Mutating a nanobody against T-cadherin

The T-cadherin surface covered by this nanobody combines strands and loops, with prolines and hydrophobic side chains lying among charged ones. All structures and binding outcomes here are computed, and none is measured.

Target sequence: SILATPILIPENQRPPFPRSVGKVIRSEGTEGAKFRLSGKGVDQDPKGIFRINEISGDVSVTRPLDREAIANYELEVEVTDLSGKIIDGPVRLDISVID

Starting nanobody: QVQLVESGGGLAKPGGSLRLSCVATGTTGKIDAMGWYRQAPGKDRELVAEIFSSGDTIYADSVKGRFTISRDDAKNAVYLQMSDLKSEDTAVYYCNIWMGGKGYDYGSGIDYWGQGTRVTVSS

This is the structural model for those sequences.
């Protein structure tokens, strides 16, 4: 199973970037498997704001966030085998920009 | 084993141009995203530009219209053409790649970083 605890990020965070903001955990581990992240803020516009380390599950943000532009990101996390077949998830990962 | 080698930094005058290059070696998979970050003296590192395997690009607002990122997948290289340089562009520029993602160009992988190339813009 995948544990994707909601992440709260203050808006207008200062450097350094990229910056770790949370971690997704899989109870079975990731031996022979990879994390994948998708959604608005990742692979849908605005693209590239968030990333996940496919091995460790570490989630990072690449730039400061503007709550007036987008206050919440509703992302999905899944786990694939090395061929790309989904073997766990998807589960929701909610990221909220707070004052 | 993965190594990134930057080049093309140096001294420029305001209004001038420089072209940064970065070549990745030792890669074992597809490079999903390639990009440049910079760290100015006394400041923390910030995104400059990023280009994905799809060809999509992202630029920091401060460089839009002045910098152009491109990639050459045959060489595993990324380039940053910097034009109309300003003193605030003075920084160490770091090459970054994301690789290992399958079917996802934007959000998954492992970061690798270069050692940086210095750009100084001064009159």
């Amino acid at each position: 199973s995948i544990l994707a605890t909601p992440i709260l990020i203050p808006e207008n965070q200062r450097p350094p970037f990229p910056r770790s903001v949370g971690k997704v955990i899989r109870s079975e581990g990731t031996e022979g498997a990879k994390f994948r992240l998708s959604g608005k803020g990742v692979d849908q516009d605005p693209k590239g704001i968030f990333r996940i380390n496919e091995i460790s599950g570490d989630v990072s943000v690449t730039r400061p966030l503007d709550r007036e532009a987008i206050a919440n990101y509703e992302l999905e996390v899944e786990v694939t085998d090395l061929s790309g077949k989904i073997i766990d998830g998807p589960v929701r990962l909610d990221i909220s920009v707070i004052d | 084993q993965v190594q990134l080698v930057e080049s093309g930094g140096g001294l420029a005058k305001p209004g001038g141009s420089l072209r940064l290059s970065c070549v990745a070696t030792g890669t074992t998979g597809k490079i999903d995203a390639m990009g440049w970050y910079r760290q100015a003296p006394g400041k923390d590192r910030e995104l400059v530009a990023e280009i994905f395997s799809s060809g999509d690009t992202i630029y920091a607002d401060s460089v839009k219209g002045r910098f152009t990122i491109s990639r050459d997948d045959a060489k595993n290289a990324v380039y940053l053409q910097m034009s109309d340089l300003k003193s605030e562009d003075t920084a160490v520029y770091y090459c970054n790649i994301w690789m290992g993602g399958k079917g996802y160009d934007y959000g998954s992988g492992i970061d690798y970083w270069g050692q940086g190339t210095r750009v100084t813009v001064s009159s």

Numbering runs sequentially along each chain, without an antibody scheme. Every mutation is made in the nanobody's working design, the best so far.

Problem. Nanobody Asp56 in CDR2 forms a salt bridge with target Lys47, and Ile110 in CDR3 rests against target Glu54 and Ile55. What follows from p.Asp56Pro with p.Ile110Asp?

Solution. The modelled interface deteriorates, leaving no reliable pose, and the starting design stays. Proline cannot keep the salt bridge, and Asp110 may repel Glu54; either could be responsible.

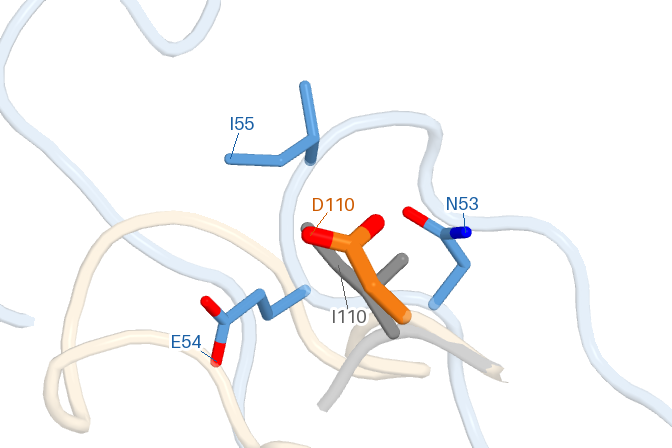
p.Ile110Asp is overlaid on the earlier pose near Glu54 and Ile55, with the old side chain gray, the new orange and target residues blue. Each close-up shows one of several predicted models, with close polar atoms joined by dashes; the description keeps to bonds found in a majority of the models.

Problem. Ser108 in CDR3 leans on target Arg36. How does p.Ser108Gly fare?

Solution. It is predicted to bind more tightly and becomes the working design. Gly108 only grazes target Phe35, Leu37, Ile52 and Glu54. Glycine's small size and flexibility may help the neighboring backbone settle against the target.

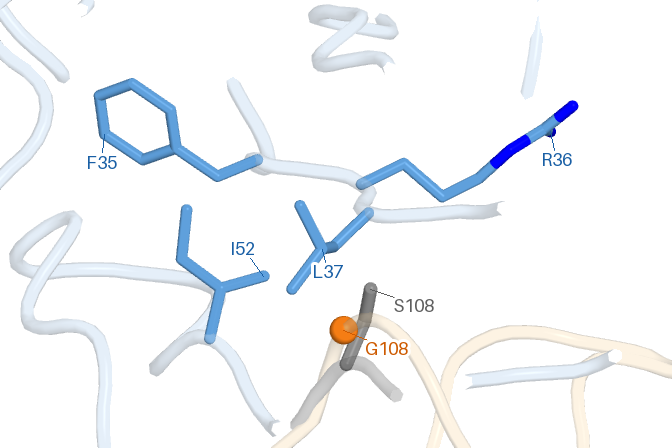
p.Ser108Gly is shown with target Phe35, Arg36, Leu37 and Ile52.

Problem. In CDR3, Tyr106 lies against target Val42 and Gly48, while Gly108 makes its glancing contacts. What do p.Tyr106His and p.Gly108Arg do together?

Solution. The calculation disfavors the pair, which is dropped. The pose is uncertain, but histidine offers less hydrophobic surface and arginine may crowd the loop.

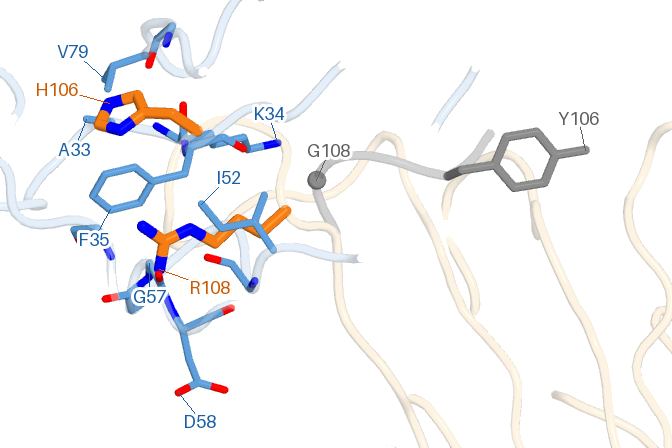
p.Gly108Arg and p.Tyr106His are overlaid on the earlier pose near target Lys34, Phe35 and Ile52.

Problem. Gly108 brushes hydrophobic target residues Phe35, Leu37 and Ile52. What is the effect of p.Gly108Leu alone?

Solution. This design is expected to be a much weaker binder, with no dependable pose, so glycine stays. Despite its hydrophobic neighbors, the position probably lacks room for leucine or needs glycine's backbone freedom.

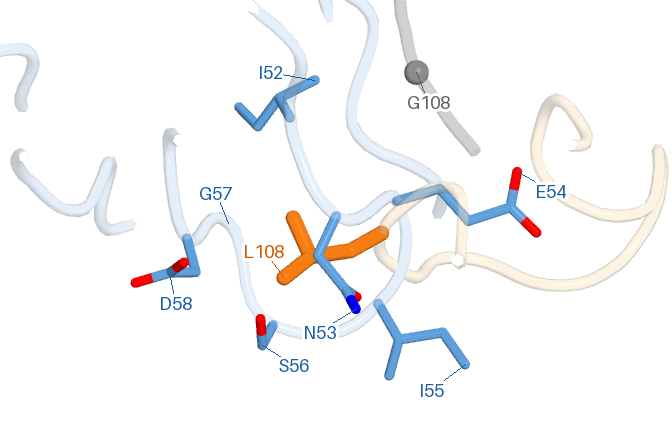
p.Gly108Leu is overlaid on the earlier pose near target Ile52, Asn53 and Glu54.

Problem. In CDR3, Gly100 scarcely reaches target Glu54, and Gly107 hydrogen-bonds to target Ile52, backbone to backbone. What happens with p.Gly100Asp and p.Gly107Arg?

Solution. The modelled interface deteriorates sharply, and neither is kept. With no trustworthy pose, the cause is open: Asp100 might repel Glu54, or Arg107 might disturb the backbone pairing.

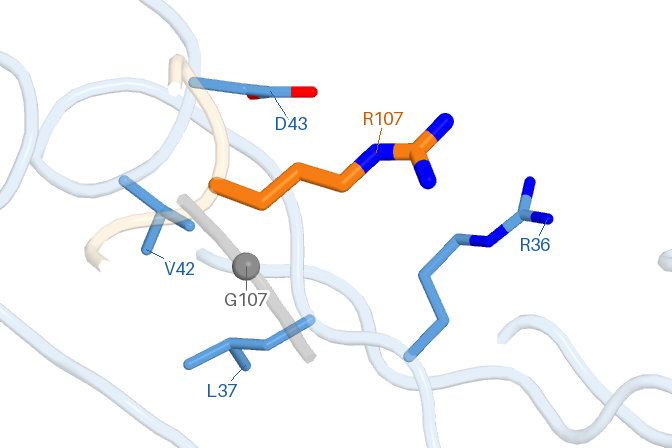
p.Gly107Arg is shown with target Arg36, Leu37, Val42 and Asp43.

Problem. The backbone of Gly109 in CDR3 hydrogen-bonds to those of target Ile52 and Glu54, while nearby Asp111 just brushes target Pro18. How does p.Gly109Arg with p.Asp111Ile compare?

Solution. The pair is strongly disfavored by the calculation and discarded without a convincing pose. Arginine may force the backbones apart, although losing the aspartate could also matter.

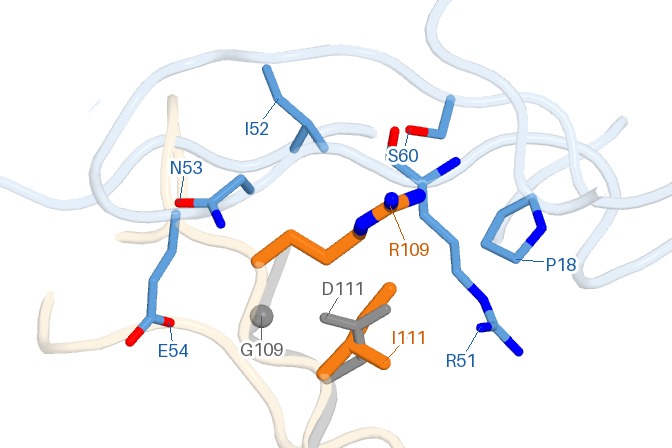
p.Gly109Arg and p.Asp111Ile are overlaid on the earlier pose near target Pro18, Arg51 and Ile52.

Problem. Gly109 still pairs with target Ile52 and Glu54. What does p.Gly109Val do by itself?

Solution. Predicted binding is far weaker and the pose is unresolved, so glycine remains. Changing this position alone is enough, suggesting that the close backbone approach cannot accommodate a branched side chain.

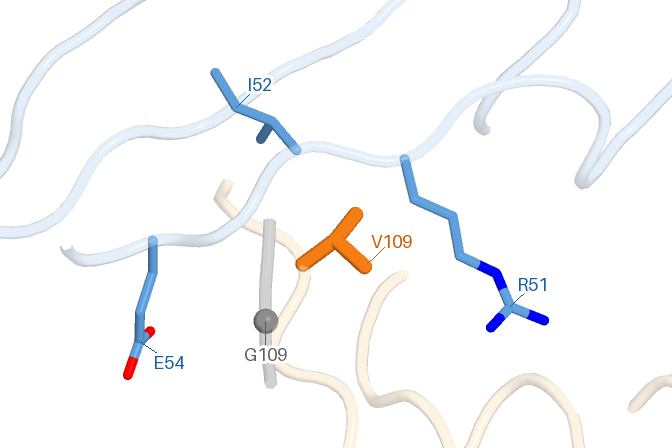
p.Gly109Val is shown with target Arg51, Ile52 and Glu54.

Problem. Trp98 in CDR3 packs against target Arg51 and Ile52, and Gly108 touches the target lightly. What comes of p.Trp98Ser with p.Gly108Tyr?

Solution. A much weaker binder is expected, and both are dropped. No pose is secure. Serine gives up a broad packing surface, while tyrosine adds bulk where leucine is already disfavored.

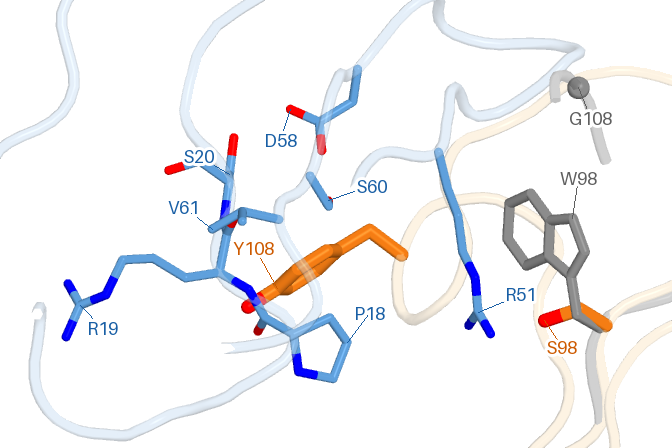
p.Gly108Tyr and p.Trp98Ser are overlaid on the earlier pose near target Pro18, Arg19 and Arg51.

Problem. From the same contacts at Trp98 and Gly108, where do p.Trp98Ile and p.Gly108Trp lead?

Solution. Again the modelled interface deteriorates greatly, without a reliable pose, and the working design stands. Bulk at 108 could suffice to explain this, so little is learned about isoleucine at 98.

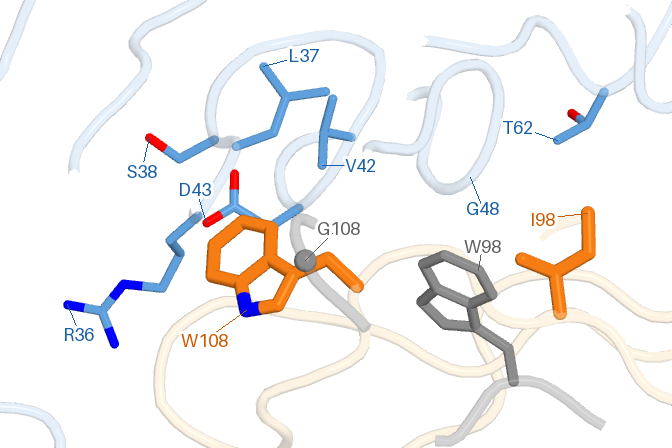
p.Gly108Trp and p.Trp98Ile are shown with target Arg36, Leu37 and Val42.

Problem. Gly107 pairs with the target's Ile52 backbone, and Gly108 skims target Glu54 and its surroundings. What about p.Gly107Ala with p.Gly108Glu?

Solution. The design is predicted to bind far more weakly, cannot be placed confidently, and is set aside. Both mutations restrict the backbone, and glutamate may also repel Glu54. Alanine's own effect remains unknown.

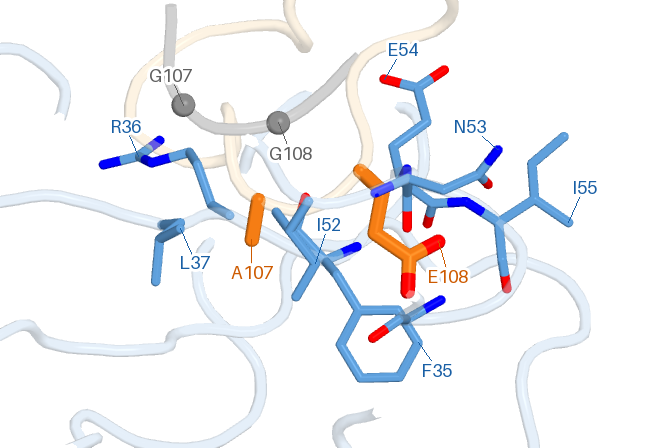
p.Gly107Ala and p.Gly108Glu are overlaid on the earlier pose near target Phe35, Ile52 and Glu54.

Problem. Ile110 sits against target Glu54 and Ile55. How does p.Ile110Gly change things?

Solution. The calculation disfavors it, so isoleucine stays. Although the pose is uncertain, lost hydrophobic packing would fit both this result and the earlier design carrying Asp110.

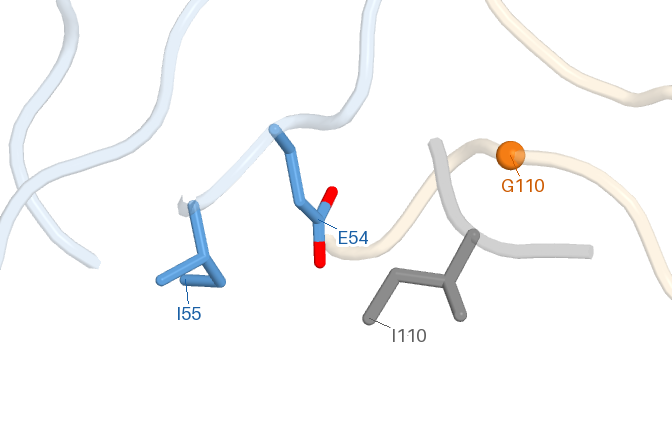
p.Ile110Gly is shown with target Glu54 and Ile55.

Problem. Glu50 in CDR2 forms salt bridges with target Arg51 and Arg63, and Tyr104 in CDR3 rests on target Arg36. What results from p.Glu50Leu and p.Tyr104Leu?

Solution. Weaker binding is predicted, with no firm pose, and neither is retained. Losing the charge pairing is a plausible cause, but so is losing the ring against Arg36.

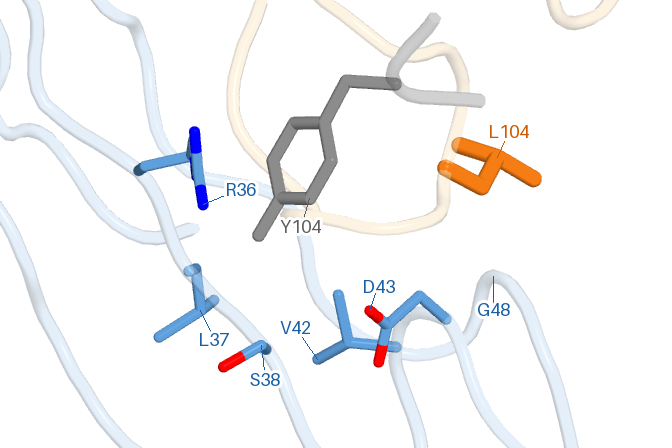
p.Tyr104Leu is overlaid on the earlier pose near target Arg36, Leu37 and Ser38.

Problem. Neither Ser54 in CDR2 nor Asp105 in CDR3 has a steady target contact. What do p.Ser54Asp and p.Asp105Tyr bring about?

Solution. The modelled interface improves, and both enter the working design. Asp54 forms a salt bridge with target Lys47, Tyr105 packs against target Val42, and nanobody Asn96 gains a hydrogen bond to target Arg51. Charge pairing and hydrophobic contact may both contribute, but their shares cannot be separated.

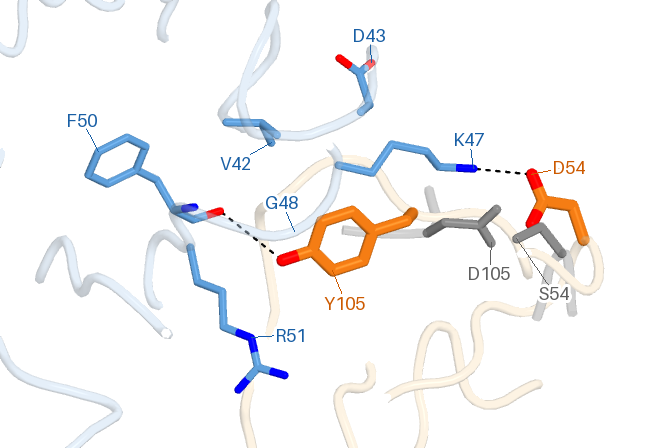
p.Asp105Tyr and p.Ser54Asp are shown with target Val42, Lys47 and Arg51.

Problem. Ile58 in CDR2 lies against target Arg63, and Gly109 pairs with target Ile52 and Glu54. How do p.Ile58Gln and p.Gly109Thr fare?

Solution. They are heavily disfavored by the calculation, give no dependable pose, and are dropped. Threonine branches like valine, so crowding at 109 is a likely explanation; the effect of Gln58 is unresolved.

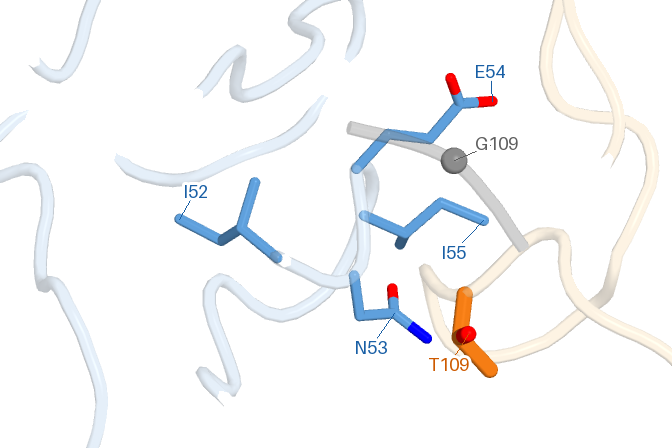
p.Gly109Thr is overlaid on the earlier pose near target Ile52, Asn53 and Glu54.

Problem. Trp98 contacts target Arg51 and Ile52, while Gly101 in CDR3 now has no steady partner. What follows from p.Trp98Phe with p.Gly101Ser?

Solution. This is expected to be a stronger binder and becomes the working design. Phe98 keeps the Arg51 contact but not that with Ile52, Ser101 meets target Lys34, and nanobody Asp111 gains a salt bridge with Arg51. The smaller ring may let Asp111 approach, though neither mutation is tested alone.

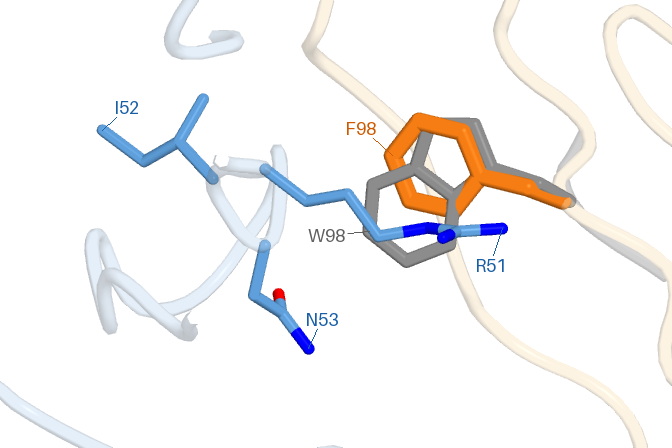
p.Trp98Phe is shown with target Arg51, Ile52 and Asn53.

Problem. In CDR3, Lys102 has no lasting target contact, and Asp111 pairs with target Arg51. What do p.Lys102Asp and p.Asp111Asn do?

Solution. Predicted binding is about the same, so the working design stays. Asp102 forms salt bridges with target Lys34 and Arg36, while Asn111 holds Arg51 by a hydrogen bond. Nanobody Tyr104 gains contact with Arg36, and Ser101 loses Lys34. Gains and losses may cancel.

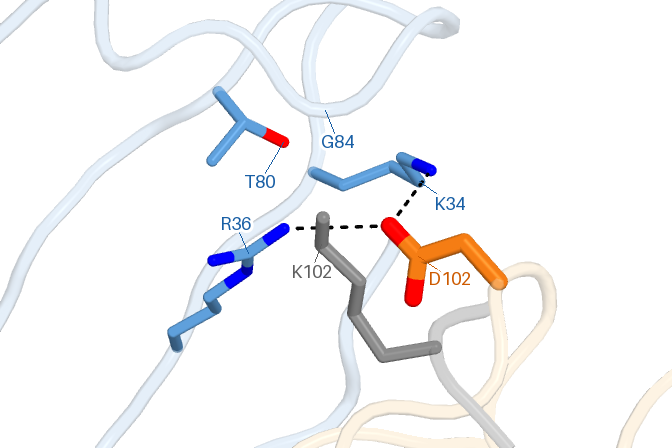
p.Lys102Asp is shown with target Lys34 and Arg36.

The best design carries p.Ser54Asp, p.Trp98Phe, p.Gly101Ser, p.Asp105Tyr and p.Ser108Gly. It is predicted to bind far more tightly than the starting nanobody, with a confidently modelled interface.

Final sequence: QVQLVESGGGLAKPGGSLRLSCVATGTTGKIDAMGWYRQAPGKDRELVAEIFSDGDTIYADSVKGRFTISRDDAKNAVYLQMSDLKSEDTAVYYCNIFMGSKGYYYGGGIDYWGQGTRVTVSS

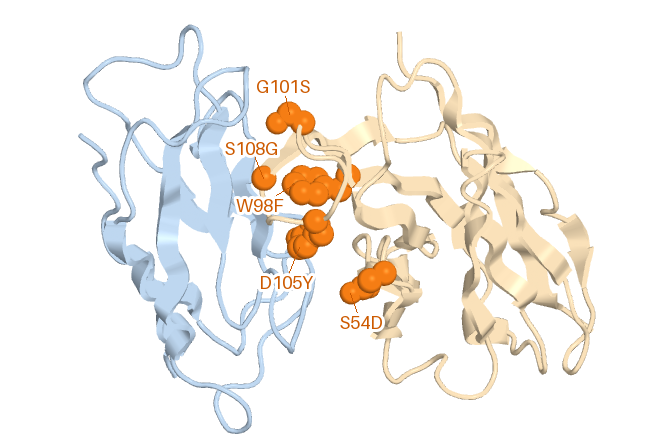
The final complex shows the target in pale blue, the nanobody in pale orange and side chains that differ from the start as orange spheres.

The predictions favor a CDR3 whose backbone pairs with target Ile52 and Glu54, with glycines at nanobody positions 107 to 109 and hydrophobic Ile110 against target Glu54 and Ile55. The case for glycine is clearest at 108 and 109, where single mutations test it.

The target's basic residues are met by acidic, polar and packing partners. Arg51 engages nanobody Glu50, Asp111, Asn96 and aromatic Phe98. Lys47 pairs with Asp54 and Asp56, although the latter also lies near the like-charged target Asp45. Arg63 rests against Leu47 and Ile58. Nanobody framework residues Tyr37, Asp44, Arg45 and Trp113 cover the target loop from Pro15 to Pro18, but no mutation tests them.

The predictions argue against bulky or branched side chains in the glycine stretch and against stripping the side chain from position 110. Less certainly, they favor keeping the acids at 50 and 56, and they show that new salt bridges need not bring a net gain when another is given up.